Target, an anti-sigma factor antagonist from an unclassified Amycolatopsis: METPRPDGTGPANDLLTVTRQSAGDGDVSVRARGEVDASTSPVLEDALTAELAGGPRRLTLDLDSVTFFSSAGISTLVTVQGRCADRGTRFVVLAPRRVRRVIGLAGIDRVVTVLDSGAPGPGGT

Starting binder, a 114-residue nanobody: QVQLVESGGGLVQAGGSLRLSCAASGSISGIKLRGWYRQAPGKQRELVAAIFSGDNIFYADSVKGRFTLSRDNAKNTVYLQMNSLKPEDTAVYYCNVLKGRSYWGQGTQVTVSS

Co-folded model of the target and the binder:
């Protein structure tokens, strides 16, 4: 009889978590942590789309804590950009170099506003 | 204002092929994205393929190697060649253009029978 529990080191599988970091004055900021792939990208899309229900002027997605970003992530960014455009919401993505490289190779940086996650926030004075 | 006209949907057996067309007209300068979404029953609309600036083309992983997106700039038309179709490709397919806002075609049904 095989045991139901796998023998392992004990680390939890990385999951995508998406949390609202701030909301106010028409600005909403959301952070994603973990991996964005075909299985997790629907979670990210749904979370971002839910934030649009409030009609924010700006939606910021912070990807600084994302450790893996696949083509499914590209699809999510393009789709959310379209939804933001329809609502009059400015969509801004803060991304680390590892994610910006994927975005640049896909060529979506002319469609979606992408900034360095280590830089001062968008619209700073 | 952008107007989009889709054509080419239909019923096909698994393994078959279809070619979708989308002609754009109206105020078409400054388009940032042209592509196709699809929506299967009970699911959210998903991006299938898109042309960005230049020659960059995105494909969803589920269609890579089977679908080919192309364009004819003189006719302001994009084409989606769909080969090796599977029942999972059954959906309403929507042409999409992003220019300041999203513009959508009326949708064309693609049905792939097993």

The site is mostly helical, with an adjoining loop at G107 to V111. The binder's framework meets the helical part: Y37 hydrogen-bonds to target T79, Q44 to D46 and D61 to S71, while L47 rests on S75 and V78. In CDR2, F58 lies against target S71, I74 and S75, and F52 spans V78 and the loop. In CDR3, S102 reaches target G82 and D86.

Numbering is sequential along each chain, not an antibody scheme, and all mutations are in the binder. Every structure and outcome here is computed, with no experiment behind it. Each mutant is built on and compared with the incumbent, the best design so far.

## Mutant 1: K32W, S102K

The modelled interface deteriorates sharply. K32 in CDR1 only grazes target R110 and V111, whereas S102 hydrogen-bonds to the G82 backbone and, through its own backbone, to D86. Lysine may be too long for that spot, but the mutant has no reliable placement in which to check either change.

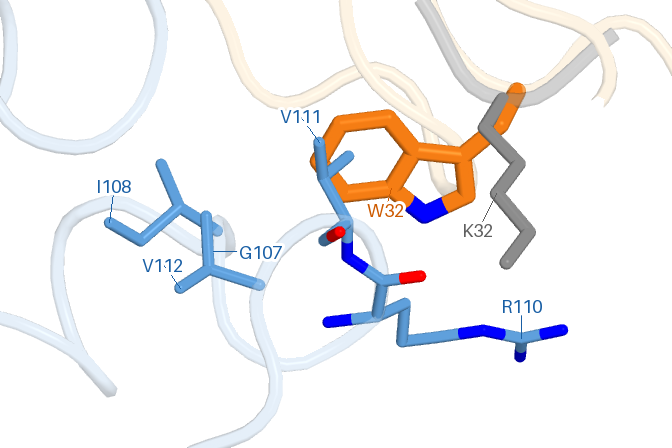
K32W laid onto the incumbent's pose near target R110 and V111, with the old side chain gray, the new one orange and target residues blue. The close-ups each come from a single predicted structure, whose polar contacts are dashed; the text goes by what most predictions agree on, which may be fewer bonds.

## Mutant 2: F52K, F58M

Predicted binding is greatly reduced. Both CDR2 rings go: F52 from target V78, G107 and I108, and F58 from S71, I74 and S75. No convincing complex emerges, plausibly because a charge and a flexible chain are poor substitutes for flat rings on a largely nonpolar surface.

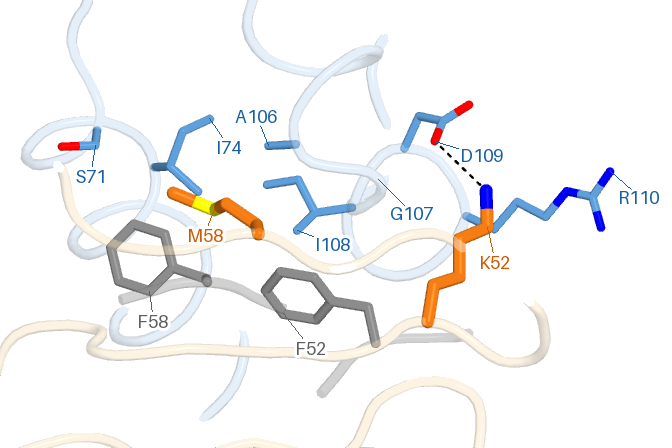
F52K and F58M with target S71, I74 and A106 to R110.

## Mutant 3: K32E, S53G

This pair is far inferior by the score. S53 in CDR2 leans on target R110, which glycine hardly reaches. E32 only brushes target V111, and binder F52 gains contact there. These small shifts do not account for so large a drop, and the charge reversal may contribute.

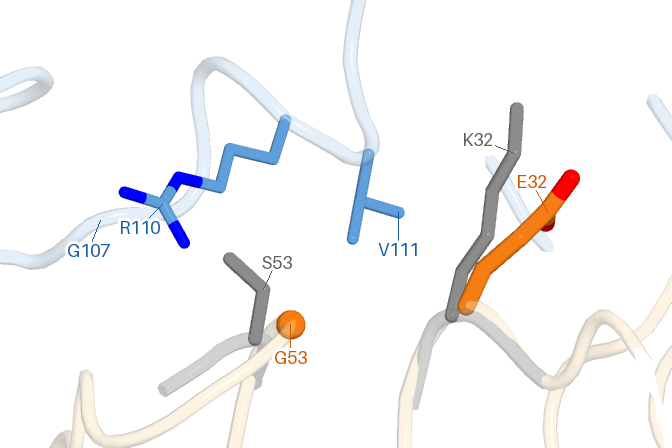
K32E and S53G beside target G107, R110 and V111.

## Mutant 4: G100I, S102K

These CDR3 mutations are predicted to be very harmful. In the incumbent, G100 skims target A85 and S102 bonds to G82 and D86. Two larger side chains might crowd the helix, though the model cannot settle on a position for this binder.

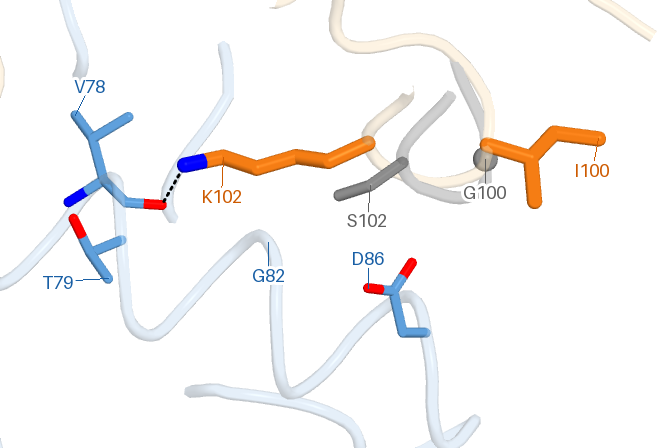
G100I and S102K near target V78, T79, G82 and D86.

## Mutant 5: F58D, S102R

The modelled interface deteriorates badly. A carboxylate replaces the ring against target I74, and a long cation replaces the serine at G82. Burying either charge could be costly, but the docking is too uncertain to read new contacts.

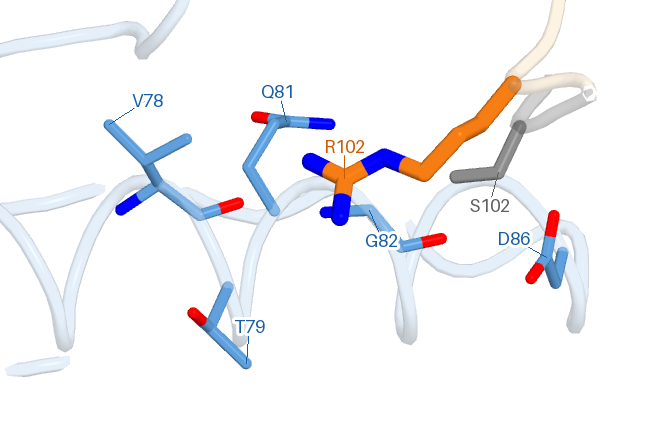
S102R laid onto the incumbent's pose, with target Q81, G82 and D86.

## Mutant 6: F52Y, F58L

By the score, the mutant is much inferior. Y52 hydrogen-bonds to the target A106 backbone and lies along the loop, giving up V78. L58 touches target I74, S75 and V78 but no longer S71. Binder Q44 and R45 gain hydrogen bonds to target R83, and S53 gains one to G107, while N56 loses G107 and S102 loses D86. Added hydrogen bonds do not guarantee a better interface.

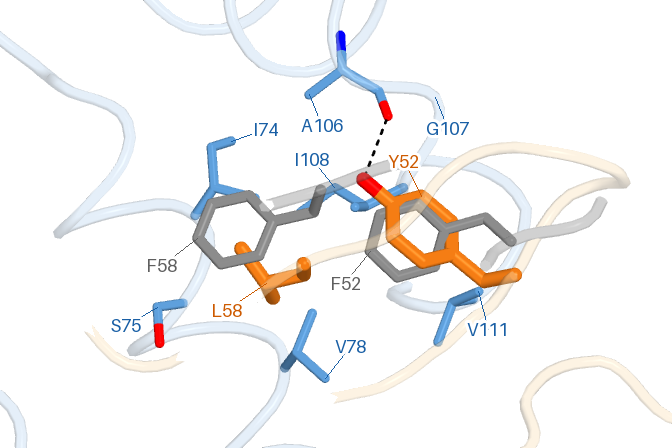
F52Y and F58L among target I74, S75, V78, A106 and I108.

## Mutant 7: L98Q, G100A

Predicted binding is reduced. Both CDR3 positions remain marginal, 98 near target Q81, G82 and V111, and 100 near A85. Target D86 trades its bond with the binder's S102 backbone for one with W104, which suggests a less favorable seating of CDR3.

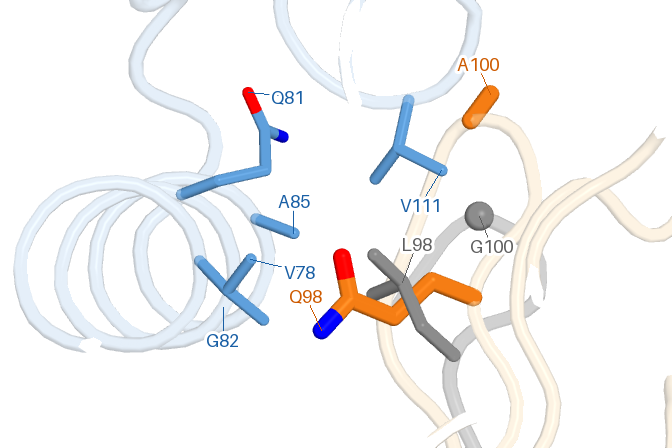
L98Q and G100A near target Q81, G82, A85 and V111.

## Mutant 8: F52Y, S53G

Predicted binding is essentially unchanged, and the starting design remains the incumbent. Y52 again bonds to the target A106 backbone, perhaps offsetting the packing lost between binder S53 and target R110 and between N56 and G107. Since this pair is tolerated, suspicion falls on F58L in mutant 6 and K32E in mutant 3, though neither is tested alone.

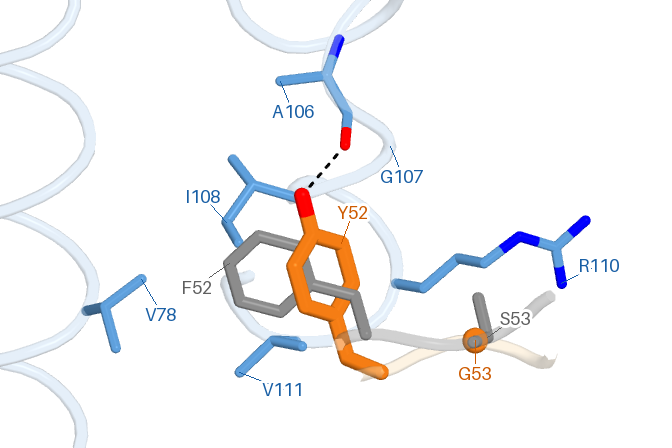
F52Y and S53G with target A106, G107, I108, R110 and V111.

## Mutant 9: S53Y, S102Y

The two tyrosines are predicted to do serious harm. They replace compact serines, one against target R110 and one bonded to G82 and D86. The rings may not fit at such close range, but there is no trustworthy pose to confirm it.

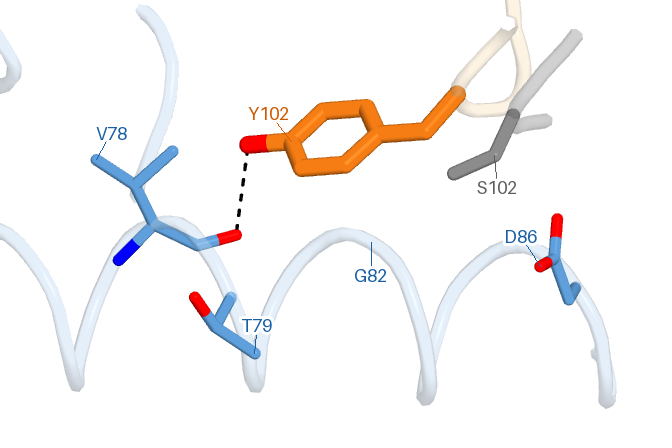
S102Y beside target V78, T79, G82 and D86.

## Mutant 10: D55G, N56K

The modelled interface improves greatly, and this mutant becomes the incumbent. In CDR2, N56 only rests on target G107. K56 lies across A106 and G107 and hydrogen-bonds to the L105 backbone, while binder F52 picks up V111. Lysine plausibly suits this helix end, where exposed carbonyls welcome a positive donor with long reach. Position 55 has no lasting contact before or after, yet glycine removes a negative charge and could ease the turn, so the credit belongs to the pair.

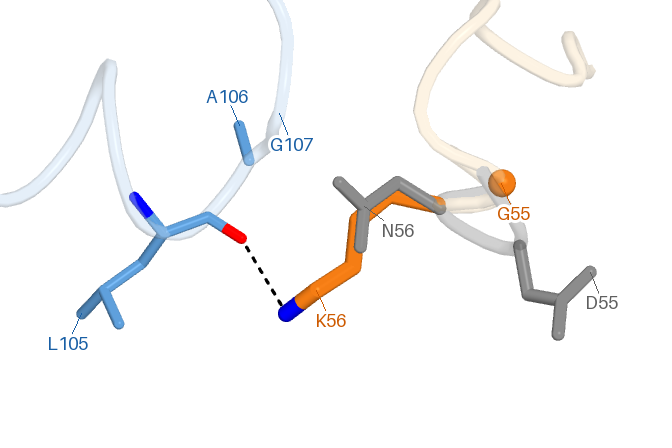
D55G and N56K beside target L105, A106 and G107.

## Mutant 11: F52Q, F58L

Against the new incumbent, predicted binding is steeply reduced. F52 now occupies a hydrophobic patch of target V78, I108 and V111, probably a poor match for polar glutamine. Leucine also offers less surface than F58 to target S71, I74 and S75. The binder finds no dependable orientation.

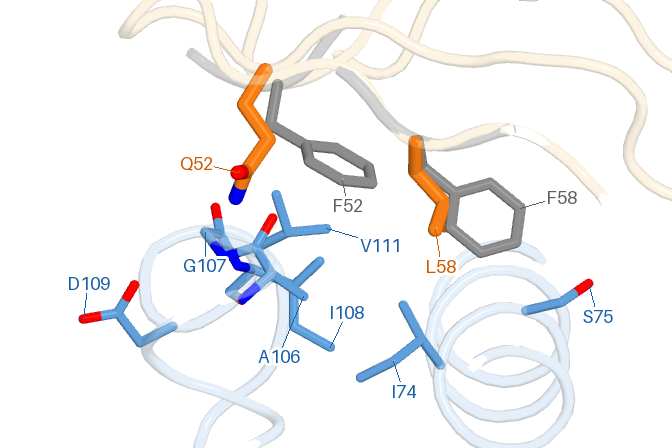
F52Q and F58L laid onto the incumbent's pose, with target I74, S75, I108 and V111.

## Mutant 12: L33W, F58D

The result is far inferior by the score. L33 in CDR1 lightly touches target V78 and V111, and with the complex unresolved there is no sign that tryptophan adds anything. As in mutant 5, aspartate removes the ring covering target I74, a possible shared cause.

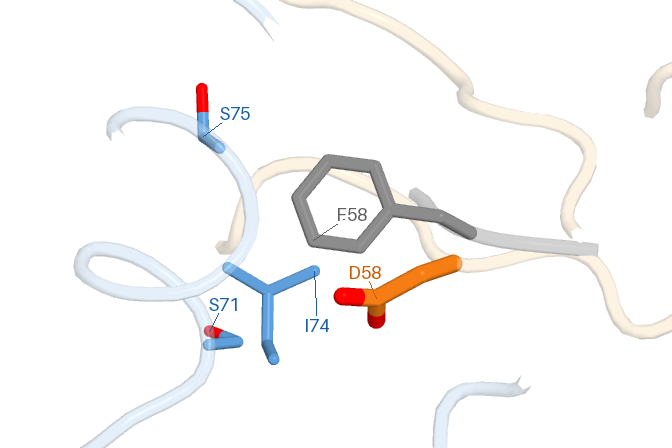
F58D laid onto the incumbent's pose at target S71, I74 and S75.

## Mutant 13: F58W, L98E

The modelled interface deteriorates severely. Tryptophan stays aromatic but may be too broad for the seat F58 has on target S71, I74 and S75. Glutamate in place of the CDR3 leucine could equally be responsible, and no credible pose separates the two.

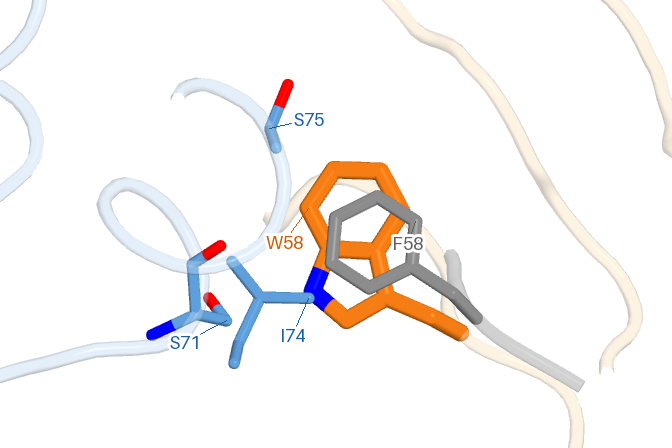
F58W laid onto the incumbent's pose at target S71, I74 and S75.

## Mutant 14: F52R, S102Y

This combination is predicted to be strongly harmful. Arginine brings charge to the position facing target V78, I108 and V111, and tyrosine adds bulk where the binder backbone bonds to D86. Either could disrupt the fit, and the new contacts cannot be assigned.

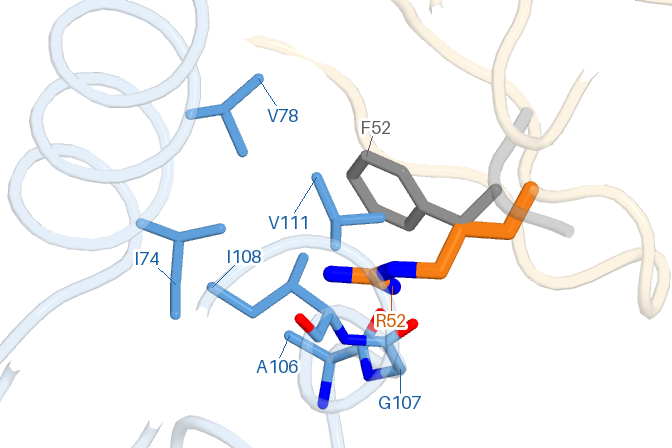
F52R laid onto the incumbent's pose, with target V78, I108 and V111.

## Mutant 15: G100M, S102G

The mutant is inferior by the score. M100 only skims target A85, as glycine does, and G102 keeps the backbone bond to D86, which needs no side chain. Binder L47 loses contact with target S75. A looser CDR3 may let the binder shift, though the local contacts explain little.

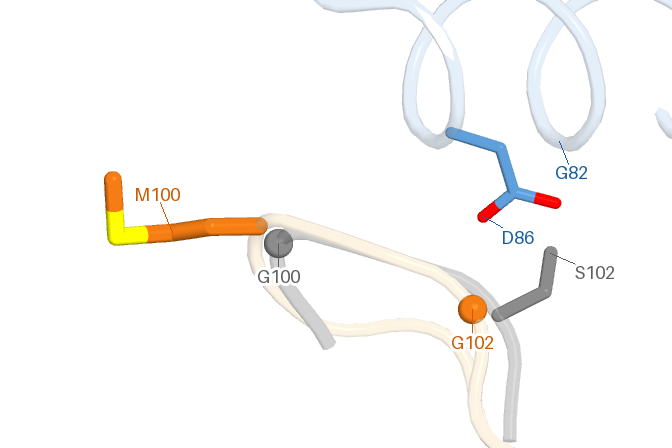
G100M and S102G near target G82 and D86.

## Mutant 16: K32D, K56N

Predicted binding is heavily reduced, and the binder docks differently. K32 had rested on target V111, whereas D32 forms a salt bridge with R83. N56 bonds to target D46, abandoning the lysine's hold on L105 to G107. The new polar contacts apparently cannot make up for the original arrangement.

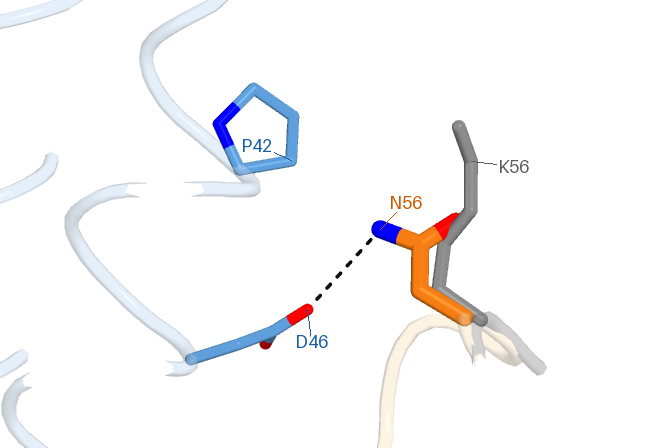
K56N near target P42 and D46, with the old binder laid onto the new pose.

## Mutant 17: G100D, S102T

Predicted binding is improved, and both mutations pass into the incumbent. T102 keeps the backbone bond to target D86, adds another hydrogen bond to it, and packs against G82 and D86. Binder R101 also settles against D86. Threonine seems to supply a hydroxyl and extra surface without much bulk. D100 still only grazes target A85, but may help indirectly.

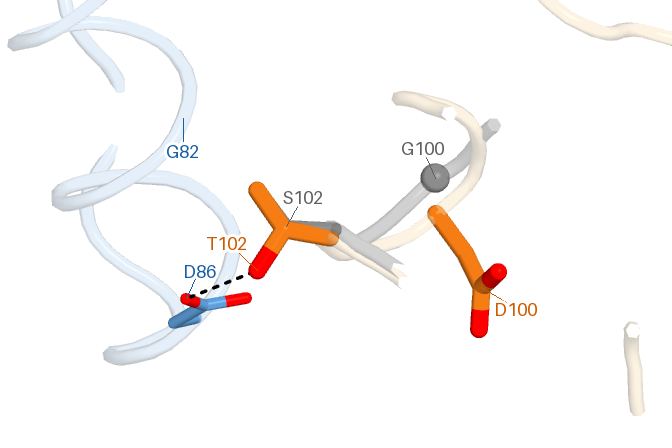
G100D and S102T near target G82 and D86.

## Mutant 18: F52Y, T102V

The modelled interface deteriorates drastically, leaving no well-defined pose. Valine has threonine's shape but no hydroxyl to offer target D86. Tyrosine, tolerated in mutant 8, might now compete with binder K56 around target A106. Either explanation remains open.

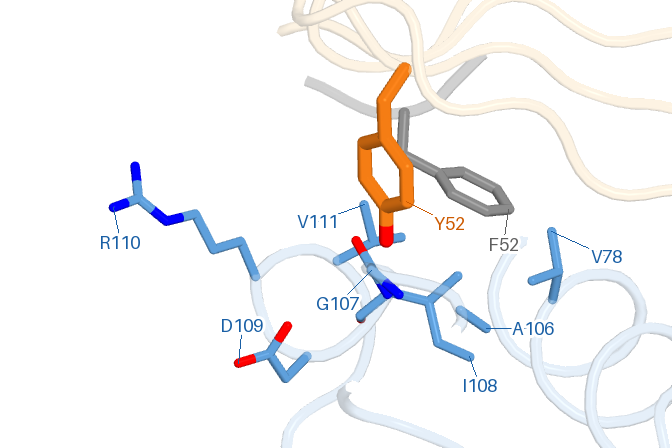
F52Y beside target V78 and A106 to V111.

## Mutant 19: F52T, F58A

Shrinking both side chains is predicted to be very harmful. T52 loses target V78 and scarcely reaches I108 and V111, while A58 keeps only a faint contact with I74. Binder K56 also loses its bond to target L105, suggesting that the rings help position the rest of CDR2.

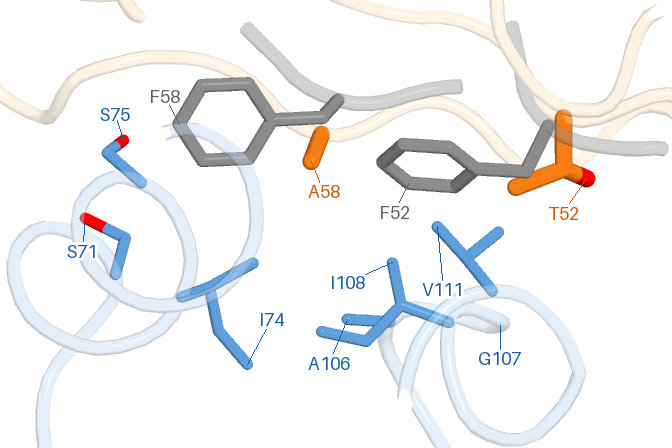
F52T and F58A with target S71, I74, S75, I108 and V111.

## The resulting design

The best design is mutant 17, which carries D55G, N56K, G100D and S102T. It is far superior to the start by the score, and its interface is predicted with confidence.

Final sequence: QVQLVESGGGLVQAGGSLRLSCAASGSISGIKLRGWYRQAPGKQRELVAAIFSGGKIFYADSVKGRFTLSRDNAKNTVYLQMNSLKPEDTAVYYCNVLKDRTYWGQGTQVTVSS

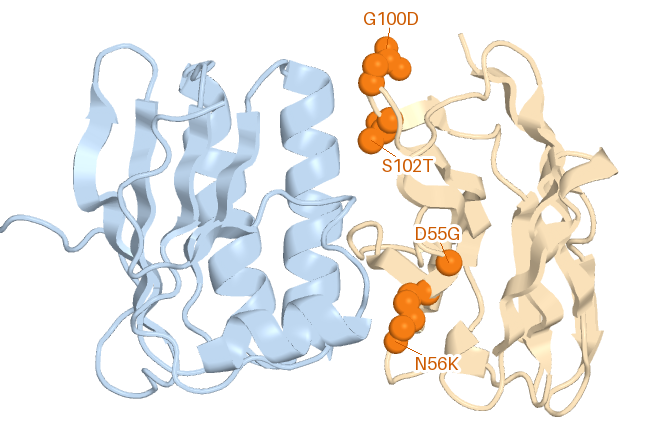
The final complex, with the target pale blue, the binder pale orange and side chains that differ from the start as orange spheres.

## What the target wants

The predictions favor phenylalanine at binder positions 52 and 58, the first on target V78, I108 and V111, the second on S71, I74 and S75. They favor a long positive donor at 56 to reach the target L105 backbone, and a compact hydroxyl-bearing side chain at 102 against G82 and D86. The evidence comes in pairs, K56 with G55 and T102 with D100. Framework Y37, L47 and D61 support the interface at target T79, S75 with V78, and S71, but are never varied.

The predictions disfavor every mutant that replaces F58, puts a nonaromatic residue at 52, makes 32 acidic, or places lysine, arginine, tyrosine or valine at 102. Tyrosine at 52 is tolerated in only one pairing. Because each mutation comes with a partner, these are patterns and not isolated effects. They point toward keeping the aromatic packing intact and adding well-placed hydrogen bonds at its edges.